Reshaping a minibinder for V-type ATP synthase subunit F

The starting design is a 66-residue minibinder with three helices, set against subunit F of a bacterial V-type ATP synthase. All the structures and binding outcomes here are computed, and none has been measured.

Target: MKLAIIGERDFIWGFKGVGFSIFPVSDSSQVARALDAIGKGDYSLVYITETFAKAFLEKIDEVSKMAKVDITIIPGIQEKKLGLEKLRKIAIRAVGADIFSESQGVG

Starting design: SNLAREMRKEILAEAAKEVDRLANEVLSDPGDREEFRKAMRQAQEEQDLAYAGEVLNILYKVREHQ

Backbone model:
């Protein structure tokens, strides 16, 4: 069984260690290319985060039917933001540096 | 589909094992380790892959910077 996940890098990168093919995306052209790659691959099951799936519902259906792959939309991370902030604070303390806000070094 | 739902459960179980292993590897405080395990139990209860992924990513970033 071959598994993939399409979505924002911060949400999906960790699944690389669990045996997923990961497709990090940040814009529509990257989503389209990821779906094309899914269509040409031999994936059994693909997850896509809701953030990017809404604009691609027709293409997702088309690829799913043509490649006979299960493409399942999963919710993004919106309701647990405070819980993640606690975990990030633990991580910052453990490292001794803010490892999550590289762009915040400007501000 | 039933396949996506059943696989999600298995994937979250594997992610929880990985979080436990990573937390033990990169965090020295038992309370901090437990906070990560609690987050993974919540992800499993809610079947929330994105949340699990973020928890994993945090620990991988800690390891990368040590």
């Amino acid at each position: 069984m071959k598994l993939a996940i399409i979505g924002e890098r911060d949400f999906i990168w960790g699944f690389k260690g669990v045996g997923f093919s990961i497709f990090p995306v940040s814009d529509s052209s990257q989503v389209a290319r990821a779906l094309d790659a899914i269509g040409k691959g031999d994936y059994s099951l693909v997850y896509i985060t809701e953030t990017f799936a809404k604009a691609f519902l027709e293409k997702i259906d088309e690829v799913s039917k043509m490649a006979k792959v299960d493409i399942t939309i999963i919710p993004g991370i919106q309701e647990k933001k405070l819980g993640l902030e606690k975990l990030r604070k633990i991580a910052i303390r453990a490292v001794g540096a803010d490892i999550f806000s590289e762009s915040q070094g400007v501000g | 589909s039933n396949l996506a739902r059943e696989m999600r459960k298995e994937i979250l179980a594997e992610a929880a094992k990985e979080v436990d292993r990573l937390a033990n590897e990169v965090l020295s405080d038992p309370g901090d380790r437990e906070e990560f395990r609690k987050a993974m139990r919540q992800a499993q209860e809610e079947q929330d892959l994105a949340y699990a992924g973020e928890v994993l990513n945090i620990l991988y970033k800690v390891r990368e910077h040590q």

The binder's first helix lies against the target's strands, around Leu3, Leu45 and Tyr47. Its second meets the target helix carrying Lys86, Leu87 and Ile90. Its third runs from the target's Phe11 and Phe15 out to Val95 and Phe100. Each mutant is compared with the parent sequence, meaning the best design so far.

Which binds more strongly, E45S+Y51G or the starting design? Prediction: the mutant appears stronger. Binder position 45 has no steady target contact either way. Tyr51, in the third helix, rests against the target's Ile77, Lys80 and Leu84, while glycine only grazes Leu82. The binder's Gln42 now reaches Leu82 and its Glu14 reaches Val18, although its Glu54 leaves Phe11. Removing the ring may let the chains settle together, but the two substitutions are not tested separately. Both are carried forward.

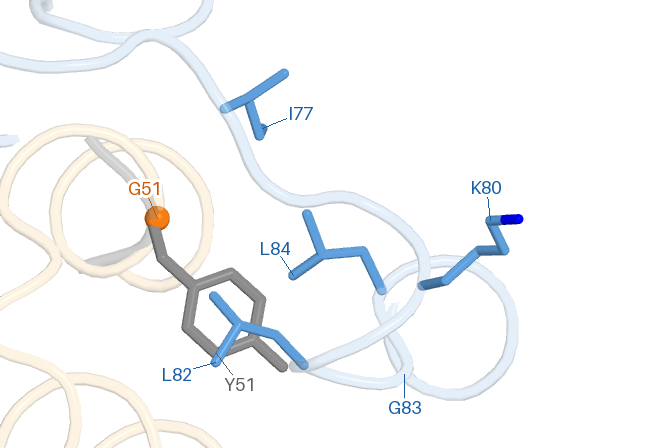
Y51G with target Ile77, Lys80, Leu82, Gly83 and Leu84, showing the old side chain in gray, the new in orange and the target in blue. In every panel, a dashed line is a polar contact in that particular model; the text follows the consensus of the predictions, so the two can differ.

Is L27K+D32G likely to gain or lose affinity? Prediction: neither, affinity probably holds. The binder's loop residue Leu27 and second-helix Asp32 both lean on the target's Ile90, and Asp32 forms a salt bridge with Arg93. Lysine makes no steady contact, and glycine just brushes Ile90. That salt bridge seems dispensable, at least in this pairing. The parent stays.

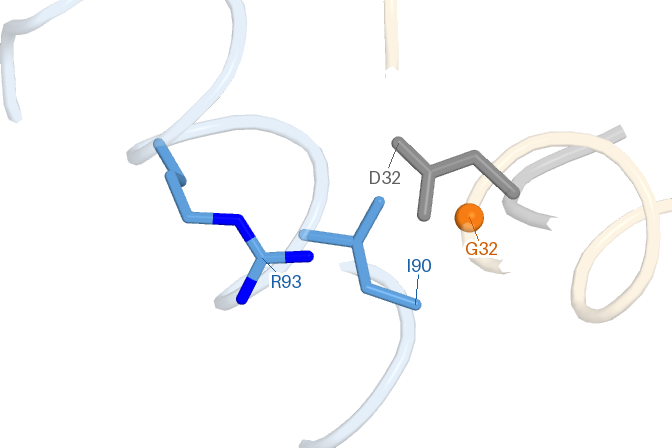
D32G beside target Ile90 and Arg93.

Would L49F bind better or worse than the parent? Prediction: worse. Leu49, in the binder's third helix, sits against the target's Phe15, Tyr47 and Ile74, and phenylalanine touches the same residues. The contacts do not explain the drop, though a rigid ring may fit this hydrophobic patch less comfortably. Leucine stays.

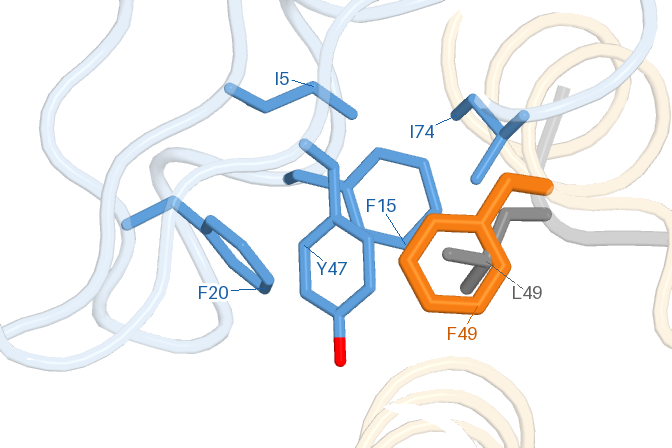
L49F among target Ile5, Phe15, Phe20, Tyr47 and Ile74.

Is binding preserved in E18N? Prediction: preserved and improved. Glu18, in the binder's first helix, has no steady target contact, while asparagine lightly touches the target's Gly17 and Val18. A shorter, neutral side chain may be easier to accommodate beside these nonpolar residues, though such faint contact is thin evidence. E18N joins the parent sequence.

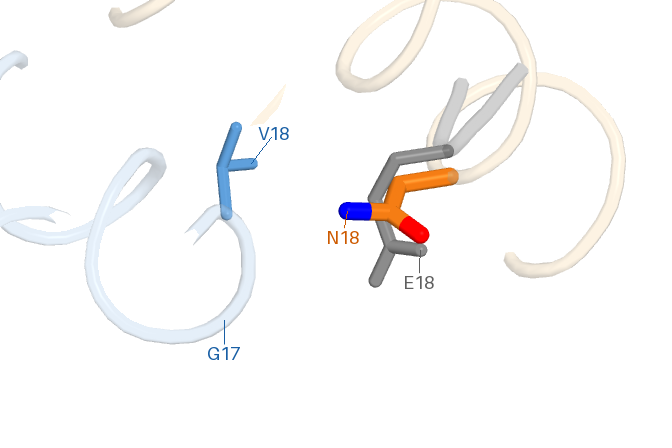
E18N near target Gly17 and Val18.

Does S1H+L3M favor or disfavor binding? Prediction: it disfavors binding. The binder's Ser1 hydrogen-bonds to the target's Asp70, which histidine only skims. At binder position 3, leucine and methionine both lie against the target's Met1. The missing hydrogen bond is the more visible suspect, but either substitution could contribute. Neither is kept.

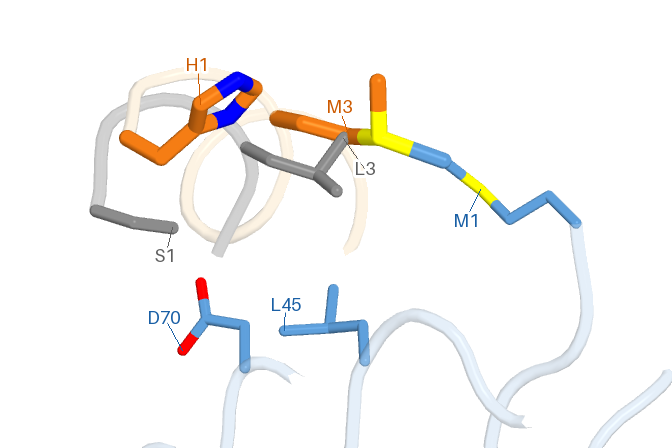
S1H and L3M with target Met1, Leu45 and Asp70.

Which binds more strongly, E35V or the parent? Prediction: the parent does. Glu35, in the binder's second helix, contacts the target's Lys86 and Ile90 and pairs its charge with Lys86. Valine keeps both neighbors without the salt bridge. The binder's Ala39 gains the target's Leu87, while its Met7 loses Leu3. A short, branched residue may be a poor stand-in for glutamate's reach and charge together. Glu35 remains.

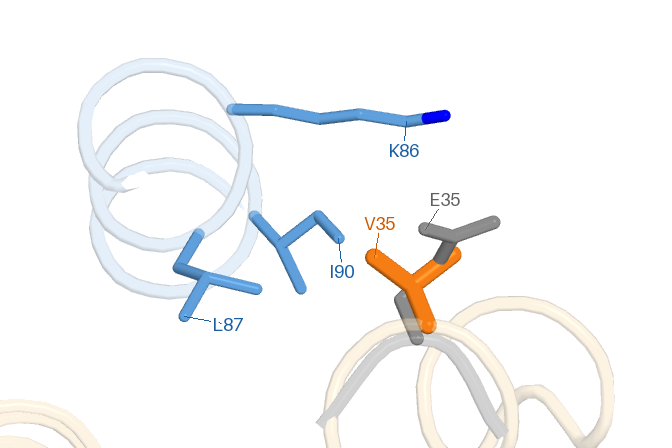
E35V beside target Lys86, Leu87 and Ile90.

Is R8A+E10R likely to gain or lose affinity? Prediction: likely to gain. Both sites are in the binder's first helix. Arg8 bonds to the target's Tyr47 through its backbone, so alanine keeps that hydrogen bond. Position 10 makes no steady target contact before or after. The contacts leave the gain unexplained, and neither substitution can take sole credit. Both enter the parent sequence.

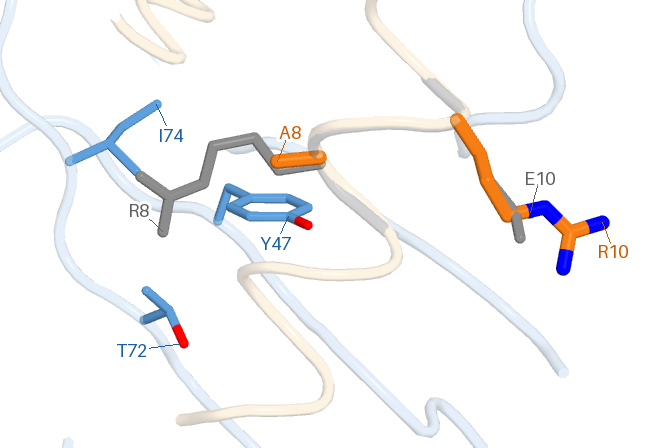
R8A and E10R with target Tyr47, Thr72 and Ile74.

Would L56A+Y60F bind better or worse than the parent? Prediction: far worse. Leu56 and Tyr60, in the binder's third helix, both cover the target's Gly14. Alanine has no steady contact, and phenylalanine merely brushes Trp13. The binder's Ala50 also loses Gly76, and its Glu54 loses Phe11, a contact the parent has regained. Glycine leaves a bare patch on a helix, and uncovering it may be costly. The pair is dropped.

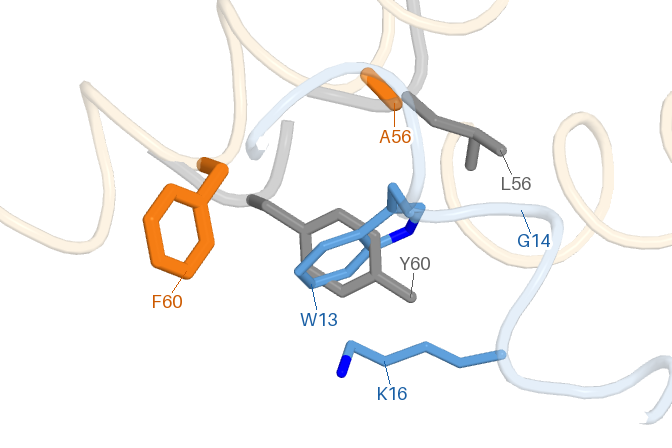
L56A and Y60F near target Trp13, Gly14 and Lys16.

Is binding preserved in G51A? Prediction: no, it is greatly reduced. The binder's Gly51 only grazes the target's Leu82, and alanine presses against it. Meanwhile the binder's Ala43 loses Leu82, Ala50 loses Phe11 and Met7 loses Leu3. Even a methyl group seems to wedge the surfaces apart, which supports the idea that removing Tyr51 helped. Glycine stays.

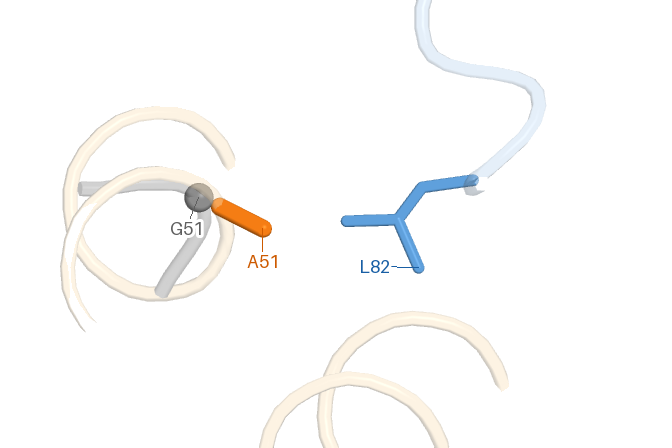
G51A next to target Leu82.

Does E54Y+Y60Q favor or disfavor binding? Prediction: it does neither. The binder's Glu54 contacts the target's Phe11, Ile77 and Leu84, hydrogen-bonds to the Phe11 backbone and forms a salt bridge with Arg88. Tyrosine keeps the packing, adds Asp10, and trades those polar links for a hydrogen bond to Arg88. Gln60 only skims Trp13 and Gly14, and the binder's Ala43 and Glu46 lose Leu82 and Lys81, respectively. Gains and losses may cancel. Tolerance at position 60 also hints that L56A drove the earlier drop. The parent is unchanged.

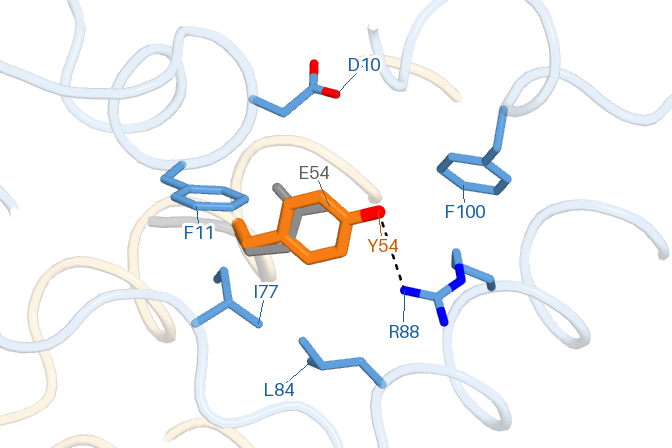
E54Y among target Asp10, Phe11, Ile77, Leu84, Arg88 and Phe100.

Which binds more strongly, F36M+Q66S or the parent? Prediction: they look equivalent. Methionine covers the target's Leu87 and Ile90 as the binder's Phe36 does, suggesting that a greasy side chain suffices without a ring. At the binder's tail, serine gives up Gln66's faint touch on the target's Ala94. Elsewhere the binder's Ala39 gains Leu87 and its Glu54 loses Phe11. Neither substitution is adopted.

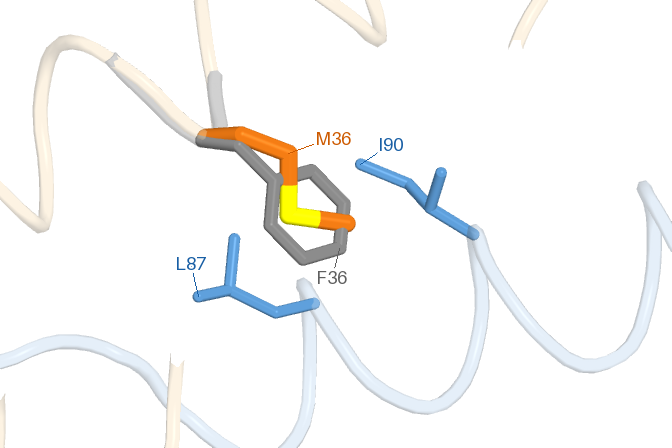
F36M against target Leu87 and Ile90.

Is G53Y likely to gain or lose affinity? Prediction: likely to lose. Gly53, in the binder's third helix, sits just off the target's Phe11, Gly14 and Phe15. Tyrosine makes firm contact with them, but its neighbors pay: Glu54 loses the target's Phe11, Leu56 loses Gly14 and Asn57 loses Asp10. The ring probably props the helix away from the surface. Gly53 is retained.

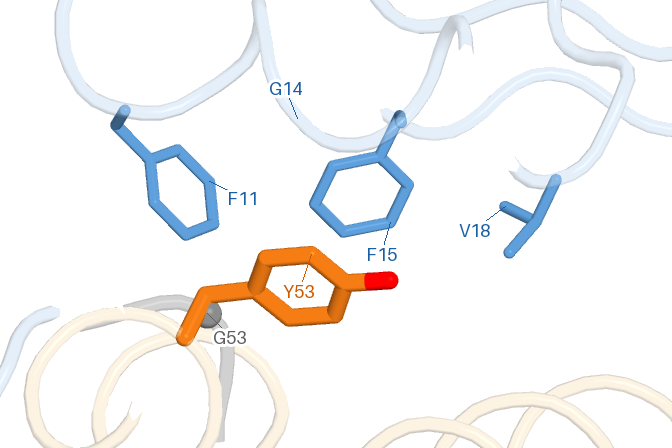
G53Y with target Phe11, Gly14, Phe15 and Val18.

Would A4V+M7Y bind better or worse than the parent? Prediction: much worse. The binder's Ala4 touches the target's Thr72 and bonds through its backbone to Tyr47, whereas valine only rests on Tyr47. The binder's Met7 spans the target's Met1, Leu3 and Leu45, but tyrosine reaches just Met1. The hydrogen bond from Ser1 to the target's Asp70 disappears, as do second-helix contacts with Lys81 and Leu82. Added bulk at either site could be displacing the first helix. Both are discarded.

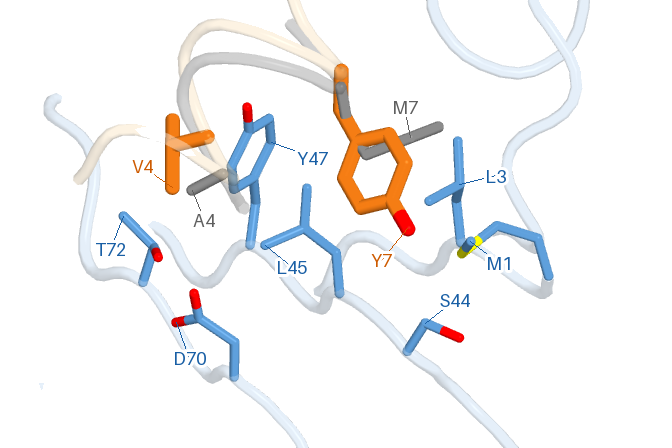
A4V and M7Y with target Met1, Leu3, Ser44, Leu45, Tyr47, Asp70 and Thr72.

Is binding preserved in A8D+D48N? Prediction: no, it falls sharply. Asp8 touches and hydrogen-bonds to the target's Tyr47, in place of alanine's backbone bond. In a binder loop, Asp48 skims the target's Gly76 and Leu82, while asparagine bonds to the Ile77 backbone. The binder's Leu49 loses Phe15. The new bonds may not repay that lost packing or the cost of tucking a charge against Tyr47, but the blame cannot be divided. The parent stands.

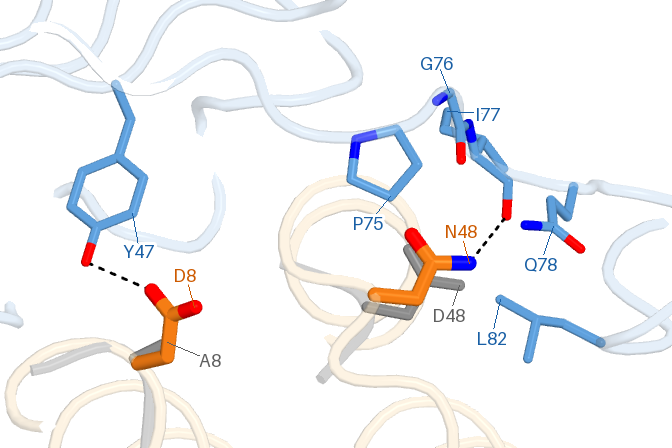
A8D and D48N with target Tyr47, Pro75, Gly76, Ile77, Gln78 and Leu82.

Does E35I favor or disfavor binding? Prediction: neither. Like valine, isoleucine contacts the target's Lys86 and Ile90 without glutamate's salt bridge. The binder's Ala39 gains Leu87, and its Leu27 loses Ile90. The salt bridge therefore looks replaceable, with isoleucine's extra carbon perhaps supplying packing that valine cannot. The parent keeps Glu35.

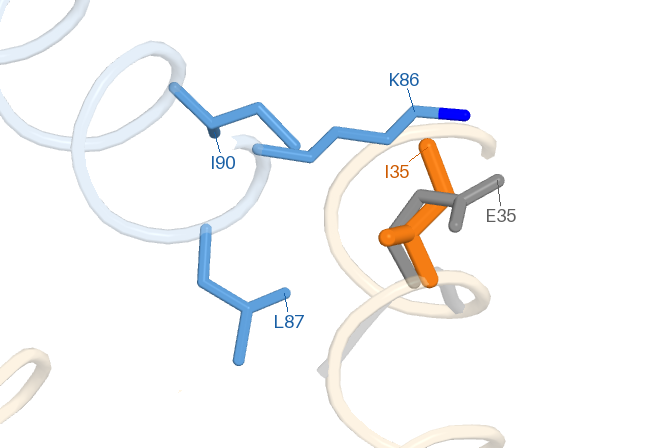
E35I beside target Lys86, Leu87 and Ile90.

Which binds more strongly, L27I or the parent? Prediction: the parent. Both side chains at this binder loop position touch the target's Ile90. Farther off, the binder's Ala4 gains Leu45 and its Glu54 loses Phe11. The local contacts offer no explanation, especially as L27K+D32G gave up this packing at no predicted cost. Branching near the backbone might disturb the loop. Leu27 stays.

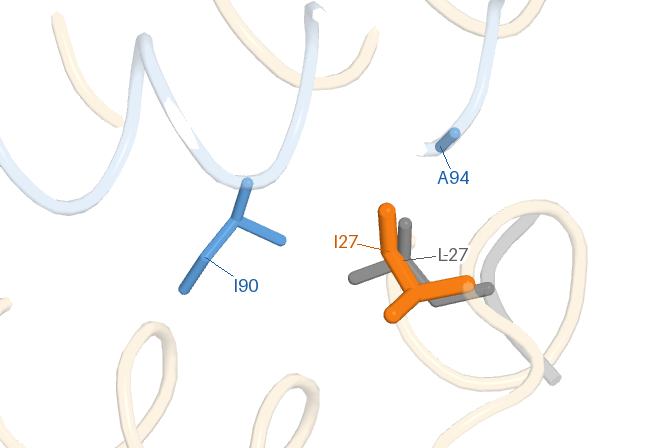
L27I near target Ile90 and Ala94.

Is L27F+E46L likely to gain or lose affinity? Prediction: likely to lose a great deal. Phe27 adds the target's Ala94 to leucine's contact with Ile90. In the binder's second helix, Leu46 still touches the target's Lys81 but cannot form Glu46's salt bridge. The binder's Ala8 loses its bond to Tyr47, Ala50 loses Gly76 and Ile58 loses Leu87. Such scattered losses suggest a shifted binder, which either substitution could cause. Neither is kept.

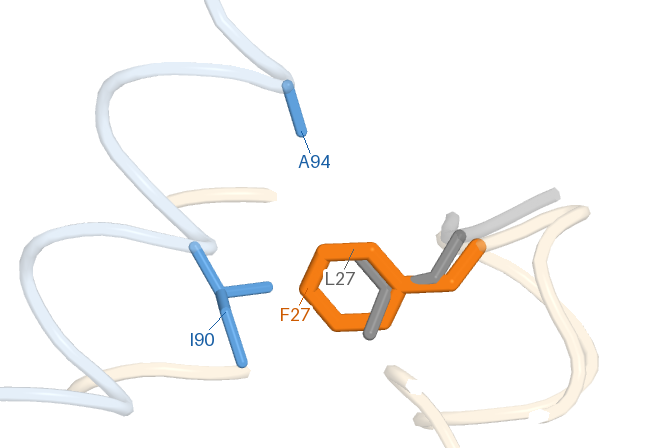
L27F near target Ile90 and Ala94.

The best design overall carries R8A+E10R+E18N+E45S+Y51G. It is predicted to bind far better than the starting design, with a confidently modelled interface.

Final design: SNLAREMAKRILAEAAKNVDRLANEVLSDPGDREEFRKAMRQAQSEQDLAGAGEVLNILYKVREHQ

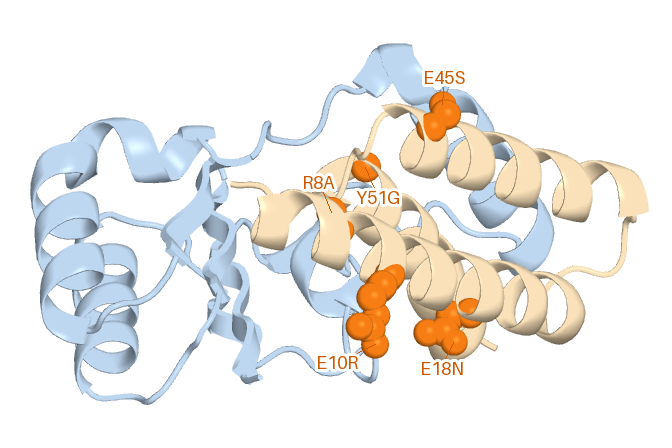
The final complex, with the target pale blue, the binder pale orange and side chains that differ from the start as orange spheres.

The predictions favor a close fit to this target. In the binder's first helix, that means small Ala4 and Ala8 with backbone bonds to the target's Tyr47, flexible Met7 over its Leu3 and Leu45, and Ser1 bonding to its Asp70, though these sites were only varied in pairs. Neutral asparagine is preferred to glutamate at binder position 18.

In the third helix, the predictions favor leucine at 49, glycine at 51 and 53, and probably a sizeable hydrophobic residue at 56 to cover the target's Gly14. The binder's Ile11, Val55, Ile58 and Val62 also supply hydrophobic packing, but are untested. Other binder positions allow more choice: phenylalanine or methionine at 36, glutamate or isoleucine at 35 but not valine, and glutamate or possibly tyrosine at 54, facing the target's Arg88. Leu27 and Glu46 are safest left alone.

Above all, the predictions argue against adding bulk where the helices already lie close to the target. A side chain that gains contacts of its own can cost its neighbors theirs.